Interviewer: A leucine near the N terminus of phenyloxazoline synthase MbtB, from Suttonella indologenes, nestles against an 84-residue minibinder.

The target sequence is MGAWLAYEASILLKGCSQRIITVISGQNPPNLVPHSKLHQAPDEQLIADINRQNPAARHIWEIPELRSLFLPIIRMDYRLLETYQPSGKKVRELAVIYGKDDHEICQEALPHWQQFSDYTHPDTPVDGGHFYLSAPNTQLPNLLHQLAESLTAEQDISC

The starting binder is FLIVLRNRPPTESQREQIREANRLAEQGNFDDALEALKDVLEDIDKDDDDDDDDDNYVIIVGFGGMNYLVGDYYYERMLKEFNQ

Backbone model:
């Protein structure tokens, strides 16, 4: 969700004077928008799909207060995923950083992000899963520093 | 969840606007979140027009599936670490 928001915001600002680099993490490319309508499905059908992806937490839905709290939130997430209509346009520059153990993305599909940018930096796998940024020693701050340094170094042209 | 980094950190007002955009997105208001982001990023671009430094950049980092409260804490941490 945040990744698609960053992508679409970068499209709207393509005419700005600043050099804008879009970094995507933990999200499939926009051409993999789901075609299902589970956000409109009966609770039982939605819960079955949630449990397919997260089997260890299936007992949560047996507790009425937790079900009433979380199911509407998750249904909204499904609605956003299922109704997203990507602009299909290209950002100027894009980089993909992802956790090697992220099972919420299709890693074979990540190269398709190249279709949505004029220039794509090399993909950067990191140790960890979907929430790798939460680790105390996450690689992300250092990778973003390196990216920023490469942006300023590219202005140093010599023959 | 989404964060915005640059060589000069966004102002406190701009950071609050970015947090509001993330909150709107978490509430399912994608179009409203996108409009809010457009407004704050244009405001950031306008601030850079008053600057003689030609190496300005903006890095927009978007994360799939992050909770707003966790993301807001992480955003403030990243601002400190990135702009040191």
């Amino acid at each position: 969700m945040g990744a698609w928001l960053a992508y679409e915001a970068s499209i709207l600002l393509k005419g700005c004077s600043q050099r804008i680099i879009t970094v995507i993490s933990g999200q499939n490319p926009p051409n993999l928008v789901p075609h299902s309508k589970l956000h409109q499905a009966p609770d039982e059908q939605l819960i079955a799909d949630i449990n397919r992806q997260n089997p260890a937490a299936r007992h949560i839905w047996e507790i009425p207060e937790l079900r009433s709290l979380f199911l509407p939130i998750i249904r909204m997430d499904y609605r956003l995923l299922e109704t997203y209509q990507p602009s299909g346009k290209k950002v100027r520059e894009l980089a993909v950083i992802y956790g090697k153990d992220d099972h919420e993305i299709c890693q074979e599909a990540l190269p398709h992000w190249q279709q949505f940018s004029d220039y794509t930096h090399p993909d950067t796998p990191v140790d960890g899963g979907h929430f790798y940024l939460s680790a105390p020693n996450t690689q992300l701050p250092n990778l973003l520093h390196q990216l920023a340094e490469s942006l300023t170094a590219e202005q140093d042209i010599s023959c | 969840f989404l964060i915005v980094l640059r060589n000069r950190p966004p102002t406190e007002s701009q950071r609050e606007q970015i947090r509001e955009a993330n909150r709107l997105a978490e509430q399912g208001n994608f179009d409203d979140a996108l409009e809010a982001l457009k407004d704050v990023l244009e405001d950031i671009d306008k601030d850079d027009d008053d600057d003689d430094d030609d190496d300005n950049y903006v890095i927009i980092v978007g994360f799939g599936g992050m909770n707003y409260l966790v993301g807001d804490y992480y955003y403030e941490r990243m601002l400190k670490e990135f702009n040191q």

How do they meet?

Designer: That leucine, target Leu5, lies on a helix facing the binder's second helix. The binder's second strand pairs with a target strand, and its third helix rests near target Leu144. Every structure and outcome here is computed, with nothing measured.

Interviewer: How does A25P+D45G in the binder alter the interaction?

Designer: The predicted interaction is essentially unaltered, so the start remains the baseline. Binder Pro25, like the alanine, only grazes the target. Gly45 gives up the aspartate's hydrogen bonds to target Ser17 and Gln18, which suggests they contribute little.

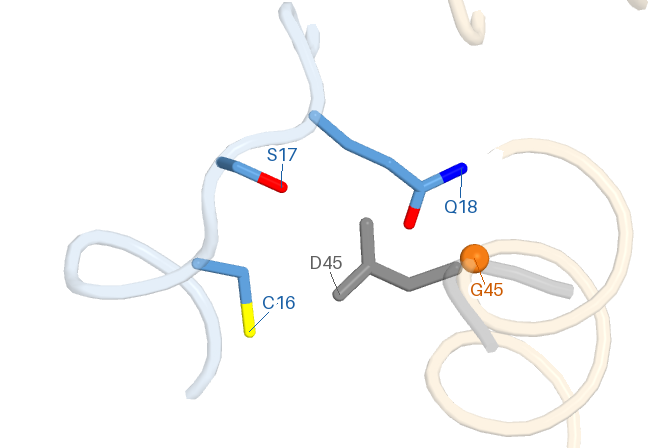
D45G beside target Cys16, Ser17 and Gln18, with the old side chain gray, the new orange and target residues blue. Each close-up shows one of several predicted models, with close polar atoms joined by dashes; only those that persist from model to model count as bonds in the text.

Interviewer: Is A25V+L34F+I59S a help or a liability?

Designer: A severe predicted liability, leaving no reliable binding pose. Binder Leu34 normally sits against target Leu5, Glu8, Ala9 and Leu12, and Ile59 against target Leu147 and Ala148. Phenylalanine may crowd the first patch and serine leave the second uncovered, but neither is separable from Val25.

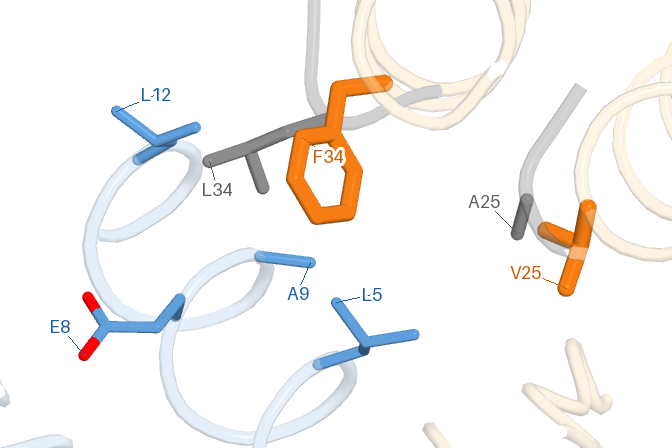
L34F and A25V near target Leu5, Glu8, Ala9 and Leu12.

Interviewer: Is D45F+G65N a better binder than the baseline?

Designer: Yes, it's predicted to be better, and becomes the baseline. Binder Phe45 trades polar bonds for packing across target Leu13, Cys16, Gln18 and Ile20, a largely hydrophobic patch suited to a ring. In a binder loop, Asn65 hydrogen-bonds to target Glu104 and, through the backbone, His130, where glycine made scant contact. Either mutation could be responsible.

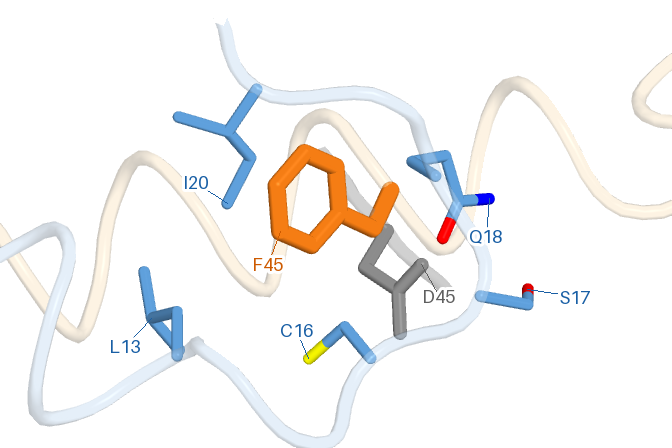
D45F among target Leu13, Cys16, Ser17, Gln18 and Ile20.

Interviewer: What happens to affinity with A25L+F30W+Y57P?

Designer: Predicted affinity rises, and all three carry forward. Binder Leu25 reaches target Met1 and Leu5. Trp30 keeps the phenylalanine's contacts with target Trp4, Leu5, Glu8 and Tyr84 and adds Met1, while Pro57 adds target Ile21. Broader hydrophobic coverage plausibly explains the shared gain.

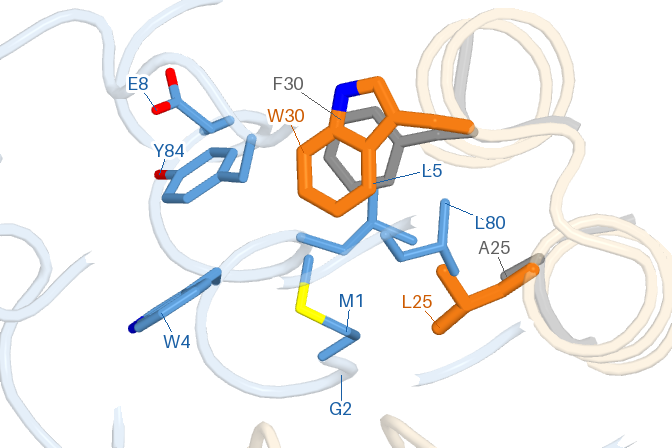
F30W and A25L around target Met1, Trp4, Leu5, Glu8 and Tyr84.

Interviewer: What does R77E+E81Q+F82T do to the interaction?

Designer: The modelled interaction is diminished, so the baseline stays. In the binder's third helix, Arg77 hydrogen-bonds to the backbone of target Leu133, Ala135 and Pro136, and glutamate cannot donate such bonds. Thr82 also loses the phenylalanine's hold on target Leu144 and His145, and Gln81 drifts from target Pro141. Any of these losses may matter.

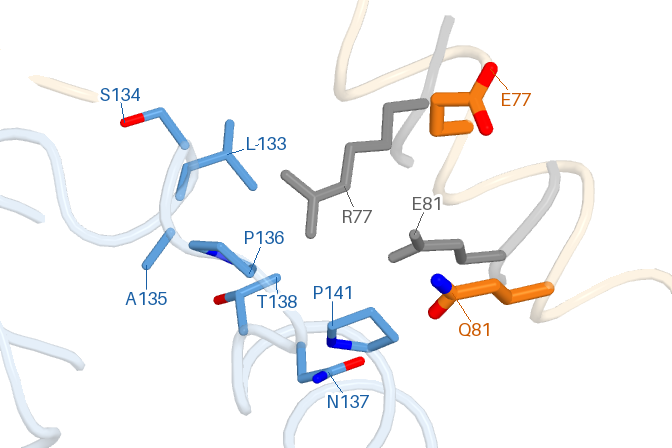
R77E and E81Q near target Leu133, Ala135, Pro136 and Pro141.

Interviewer: Does D50Q+I60E+F63D improve binding or harm it?

Designer: It's predicted to harm it badly, and the pose shifts. Binder Ile60 loses its packing with target Ala6 and Ile20, and Phe63 with target Ser25, Leu133 and Leu140; their backbone bonds go too. Acids on these mostly nonpolar surfaces are the likely trouble. Binder position 50 makes no lasting contact either way.

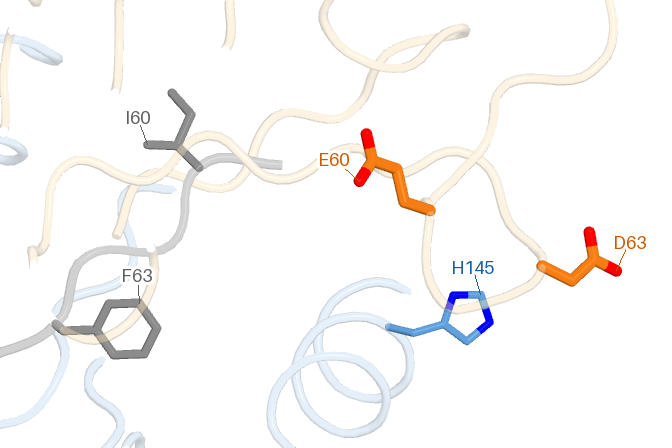
F63D and I60E with target His145, the old binder overlaid on the new pose.

Interviewer: Would L41V+R77M outperform the baseline?

Designer: No, it's predicted to be poorer. Binder Val41 still touches target Leu13, though Phe45 no longer does. Met77, like glutamate, cannot replace the arginine's bonds to the target backbone. That repeated loss points toward Arg77, without isolating it.

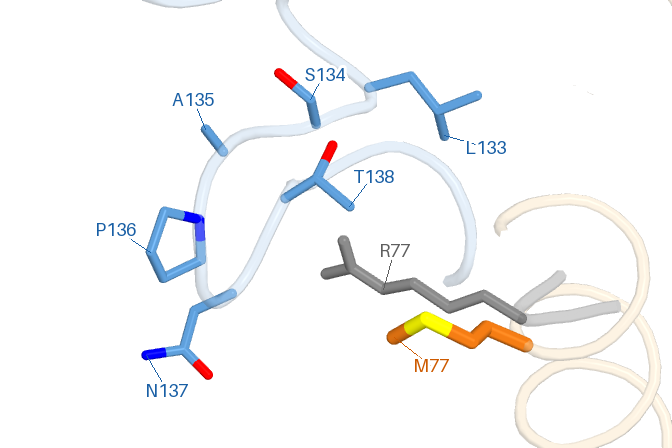
R77M beside target Leu133, Ala135 and Pro136.

Interviewer: How does affinity respond to D55P+P57Q+V58T?

Designer: Predicted affinity holds about steady, and the baseline stands. Binder Gln57 gains hydrogen bonds to target Arg19 and the Ala148 backbone but loses target Ile21. Thr58 lets go of target Gln18 while preserving the strand pairing, and Pro55 loses only a glancing contact. The changes may offset each other.

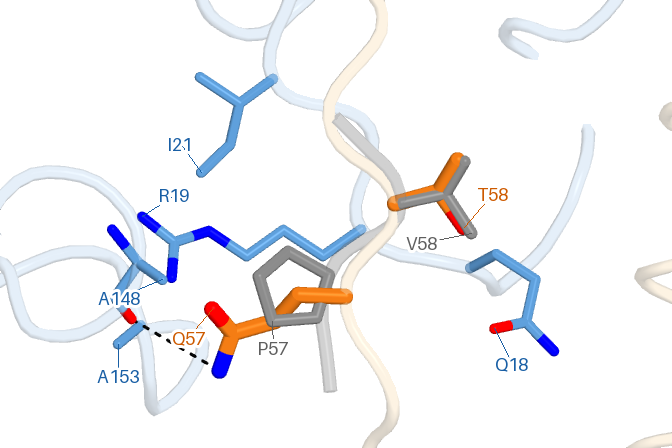
P57Q and V58T near target Gln18, Arg19, Ile21 and Ala148.

Interviewer: How does L2V+V58T+F82Y change the interaction?

Designer: The predicted interaction is enhanced, making this the baseline. Binder Val2, on the first strand, touches target Gly2 and Ala6 as well as Leu5, perhaps fitting more snugly than leucine. Thr58 again preserves the pairing, and Tyr82 keeps the phenylalanine's contacts with target Leu144 and His145. No mutation earns the credit alone.

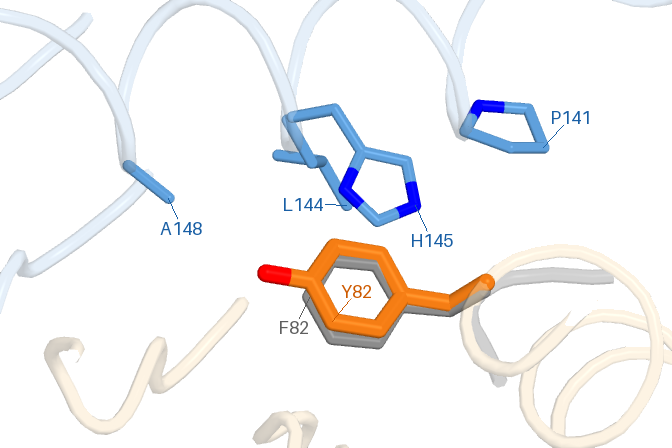
F82Y beside target Pro141, Leu144, His145 and Ala148.

Interviewer: Is W30F+F45V+F63I an asset or a liability?

Designer: Neither; it's predicted to be roughly neutral and isn't kept. Binder Phe30 reaches the same residues as tryptophan. Val45 retains only target Gln18, and Ile63 merely brushes the target. The contacts don't explain why those losses cost so little, but the rings at 45 and 63 look replaceable.

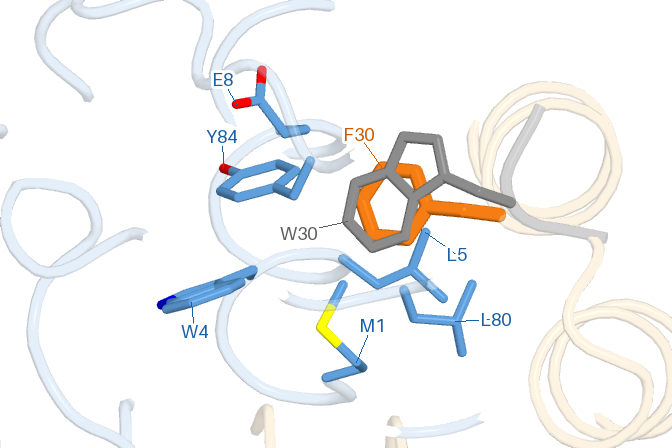
W30F among target Met1, Trp4, Leu5, Glu8 and Tyr84.

Interviewer: Does G28M+I60K+Y82H bind better than the baseline?

Designer: No, it's predicted to be far poorer, with no trustworthy pose. Lysine, like glutamate earlier, puts charge where binder Ile60 meets target Ala6 and Ile20, a likely mismatch. Replacing binder Gly28, whose backbone bonds to target Arg79, or Tyr82, against target Leu144, could also contribute.

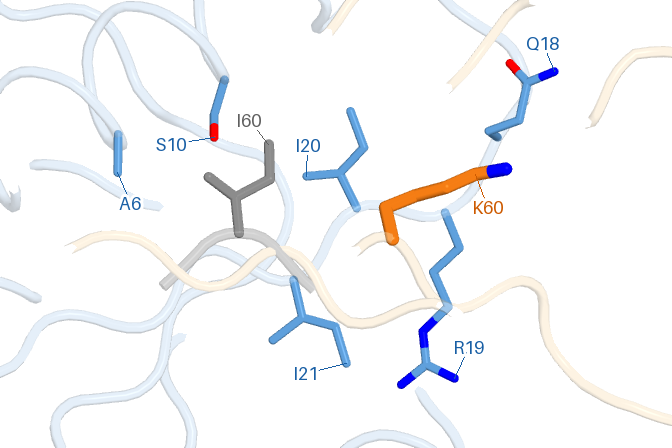
I60K near target Ala6, Ile20 and Ile21, with the mutant overlaid on the earlier pose.

Interviewer: What change in affinity follows F45T+T58I+G62V?

Designer: Predicted affinity falls steeply. Binder Thr45 keeps only target Cys16, while Ile58 picks up target Gln18. Val62 preserves the strand's backbone bonds but pushes a side chain against target Gly2, Ala3 and Ile24, and binder Val2 loses its contacts. Since shrinking position 45 is tolerated in other mutants, crowding at 62 is my suspect.

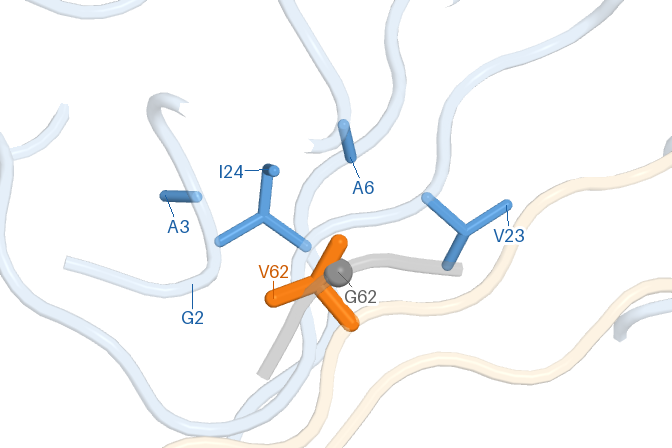
G62V against target Gly2, Ala3, Val23 and Ile24.

Interviewer: How does P57W+G64H affect the interaction?

Designer: The modelled interaction is greatly diminished. Binder Trp57 leaves target Arg19 and Ile21, lying on Ala148 and Leu151. His64 leans on target His130 and Phe131 but forfeits the glycine's backbone bonds to target Ser25 and His130. Bulk at either end of the strand may disturb its seating.

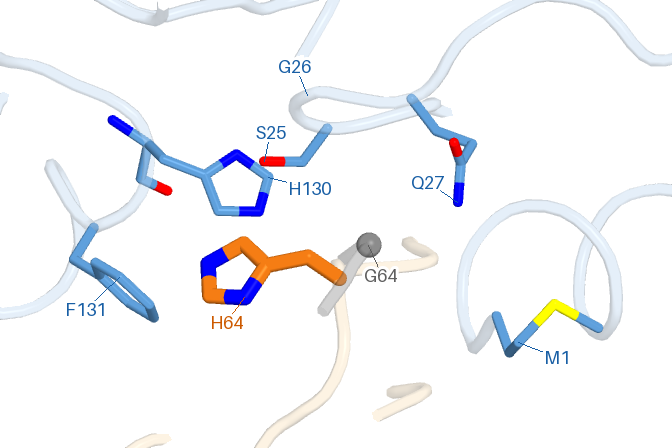
G64H near target Ser25, His130 and Phe131.

Interviewer: Does D49E+G64Y+Y74E help binding or hurt it?

Designer: It's predicted to hurt. Binder Tyr64 keeps the bond to target Ser25 and touches target Gln27, Leu81 and His130, but binder Asn65 and Met66 lose contacts, suggesting again that this loop prefers glycine. Glu74 swaps packing on target Ser134 for a hydrogen bond, and Glu49 loses a faint contact, so the blame is uncertain.

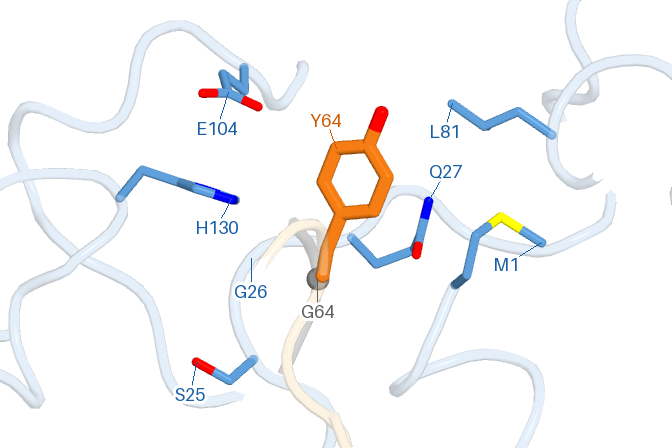
G64Y among target Ser25, Gln27, Leu81 and His130.

Interviewer: Is L34M+G62K+Y74H an improvement on the baseline?

Designer: No, it's predicted to be much poorer, and no convincing pose emerges. Lysine brings bulk and charge where binder Gly62 pairs with target Val23 and Ser25, consistent with the suspected crowding by valine. Met34 and His74 might also disturb packing on target Leu5 and Leu133, respectively.

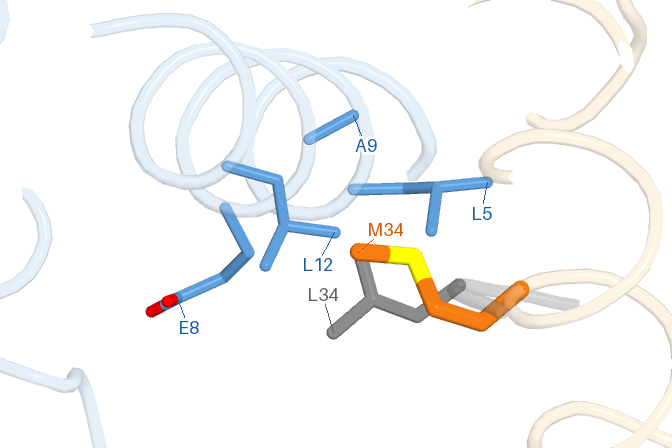
L34M beside target Leu5, Glu8, Ala9 and Leu12.

Interviewer: Which design comes out best?

Designer: The one carrying L2V+A25L+F30W+D45F+Y57P+V58T+G65N+F82Y. It's predicted to bind far better than the start, with a confidently modelled interface.

Its sequence is FVIVLRNRPPTESQREQIREANRLLEQGNWDDALEALKDVLEDIFKDDDDDDDDDNPTIIVGFGNMNYLVGDYYYERMLKEYNQ

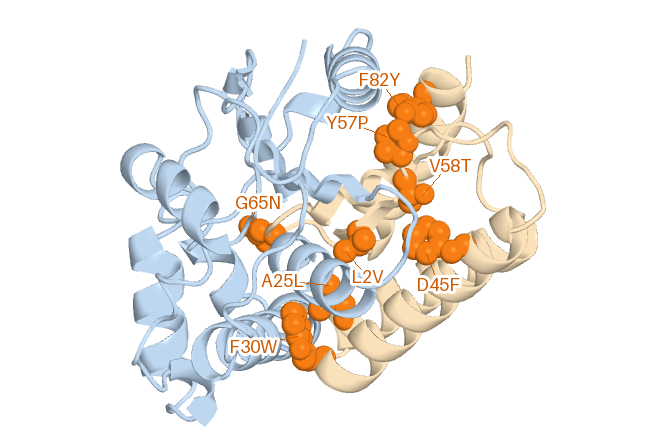
The final complex, with the target pale blue, the binder pale orange and side chains that differ from the start as orange spheres.

Interviewer: What does this target want from a binder?

Designer: Allowing that the mutations come in groups, the predictions favor a paired strand flanked by hydrophobic packing. Along target Arg19 to Ser25, they favor nonpolar Ile60 and glycines at binder positions 62 and 64. Against the target's first helix, they favor binder Val2, Leu25, Leu34, Leu37, Leu41 and an aromatic at 30. Binder Phe45 and Phe63 cover hydrophobic patches, though smaller nonpolar residues can serve.

On the other flank, they favor binder Asn65 near target Glu104, Arg77 donating hydrogen bonds to the target backbone, and phenylalanine or tyrosine at 82 against target Leu144 and His145. They disfavor charge at binder positions 60 and 63, bulk at 62 and 64, and losing the arginine at 77.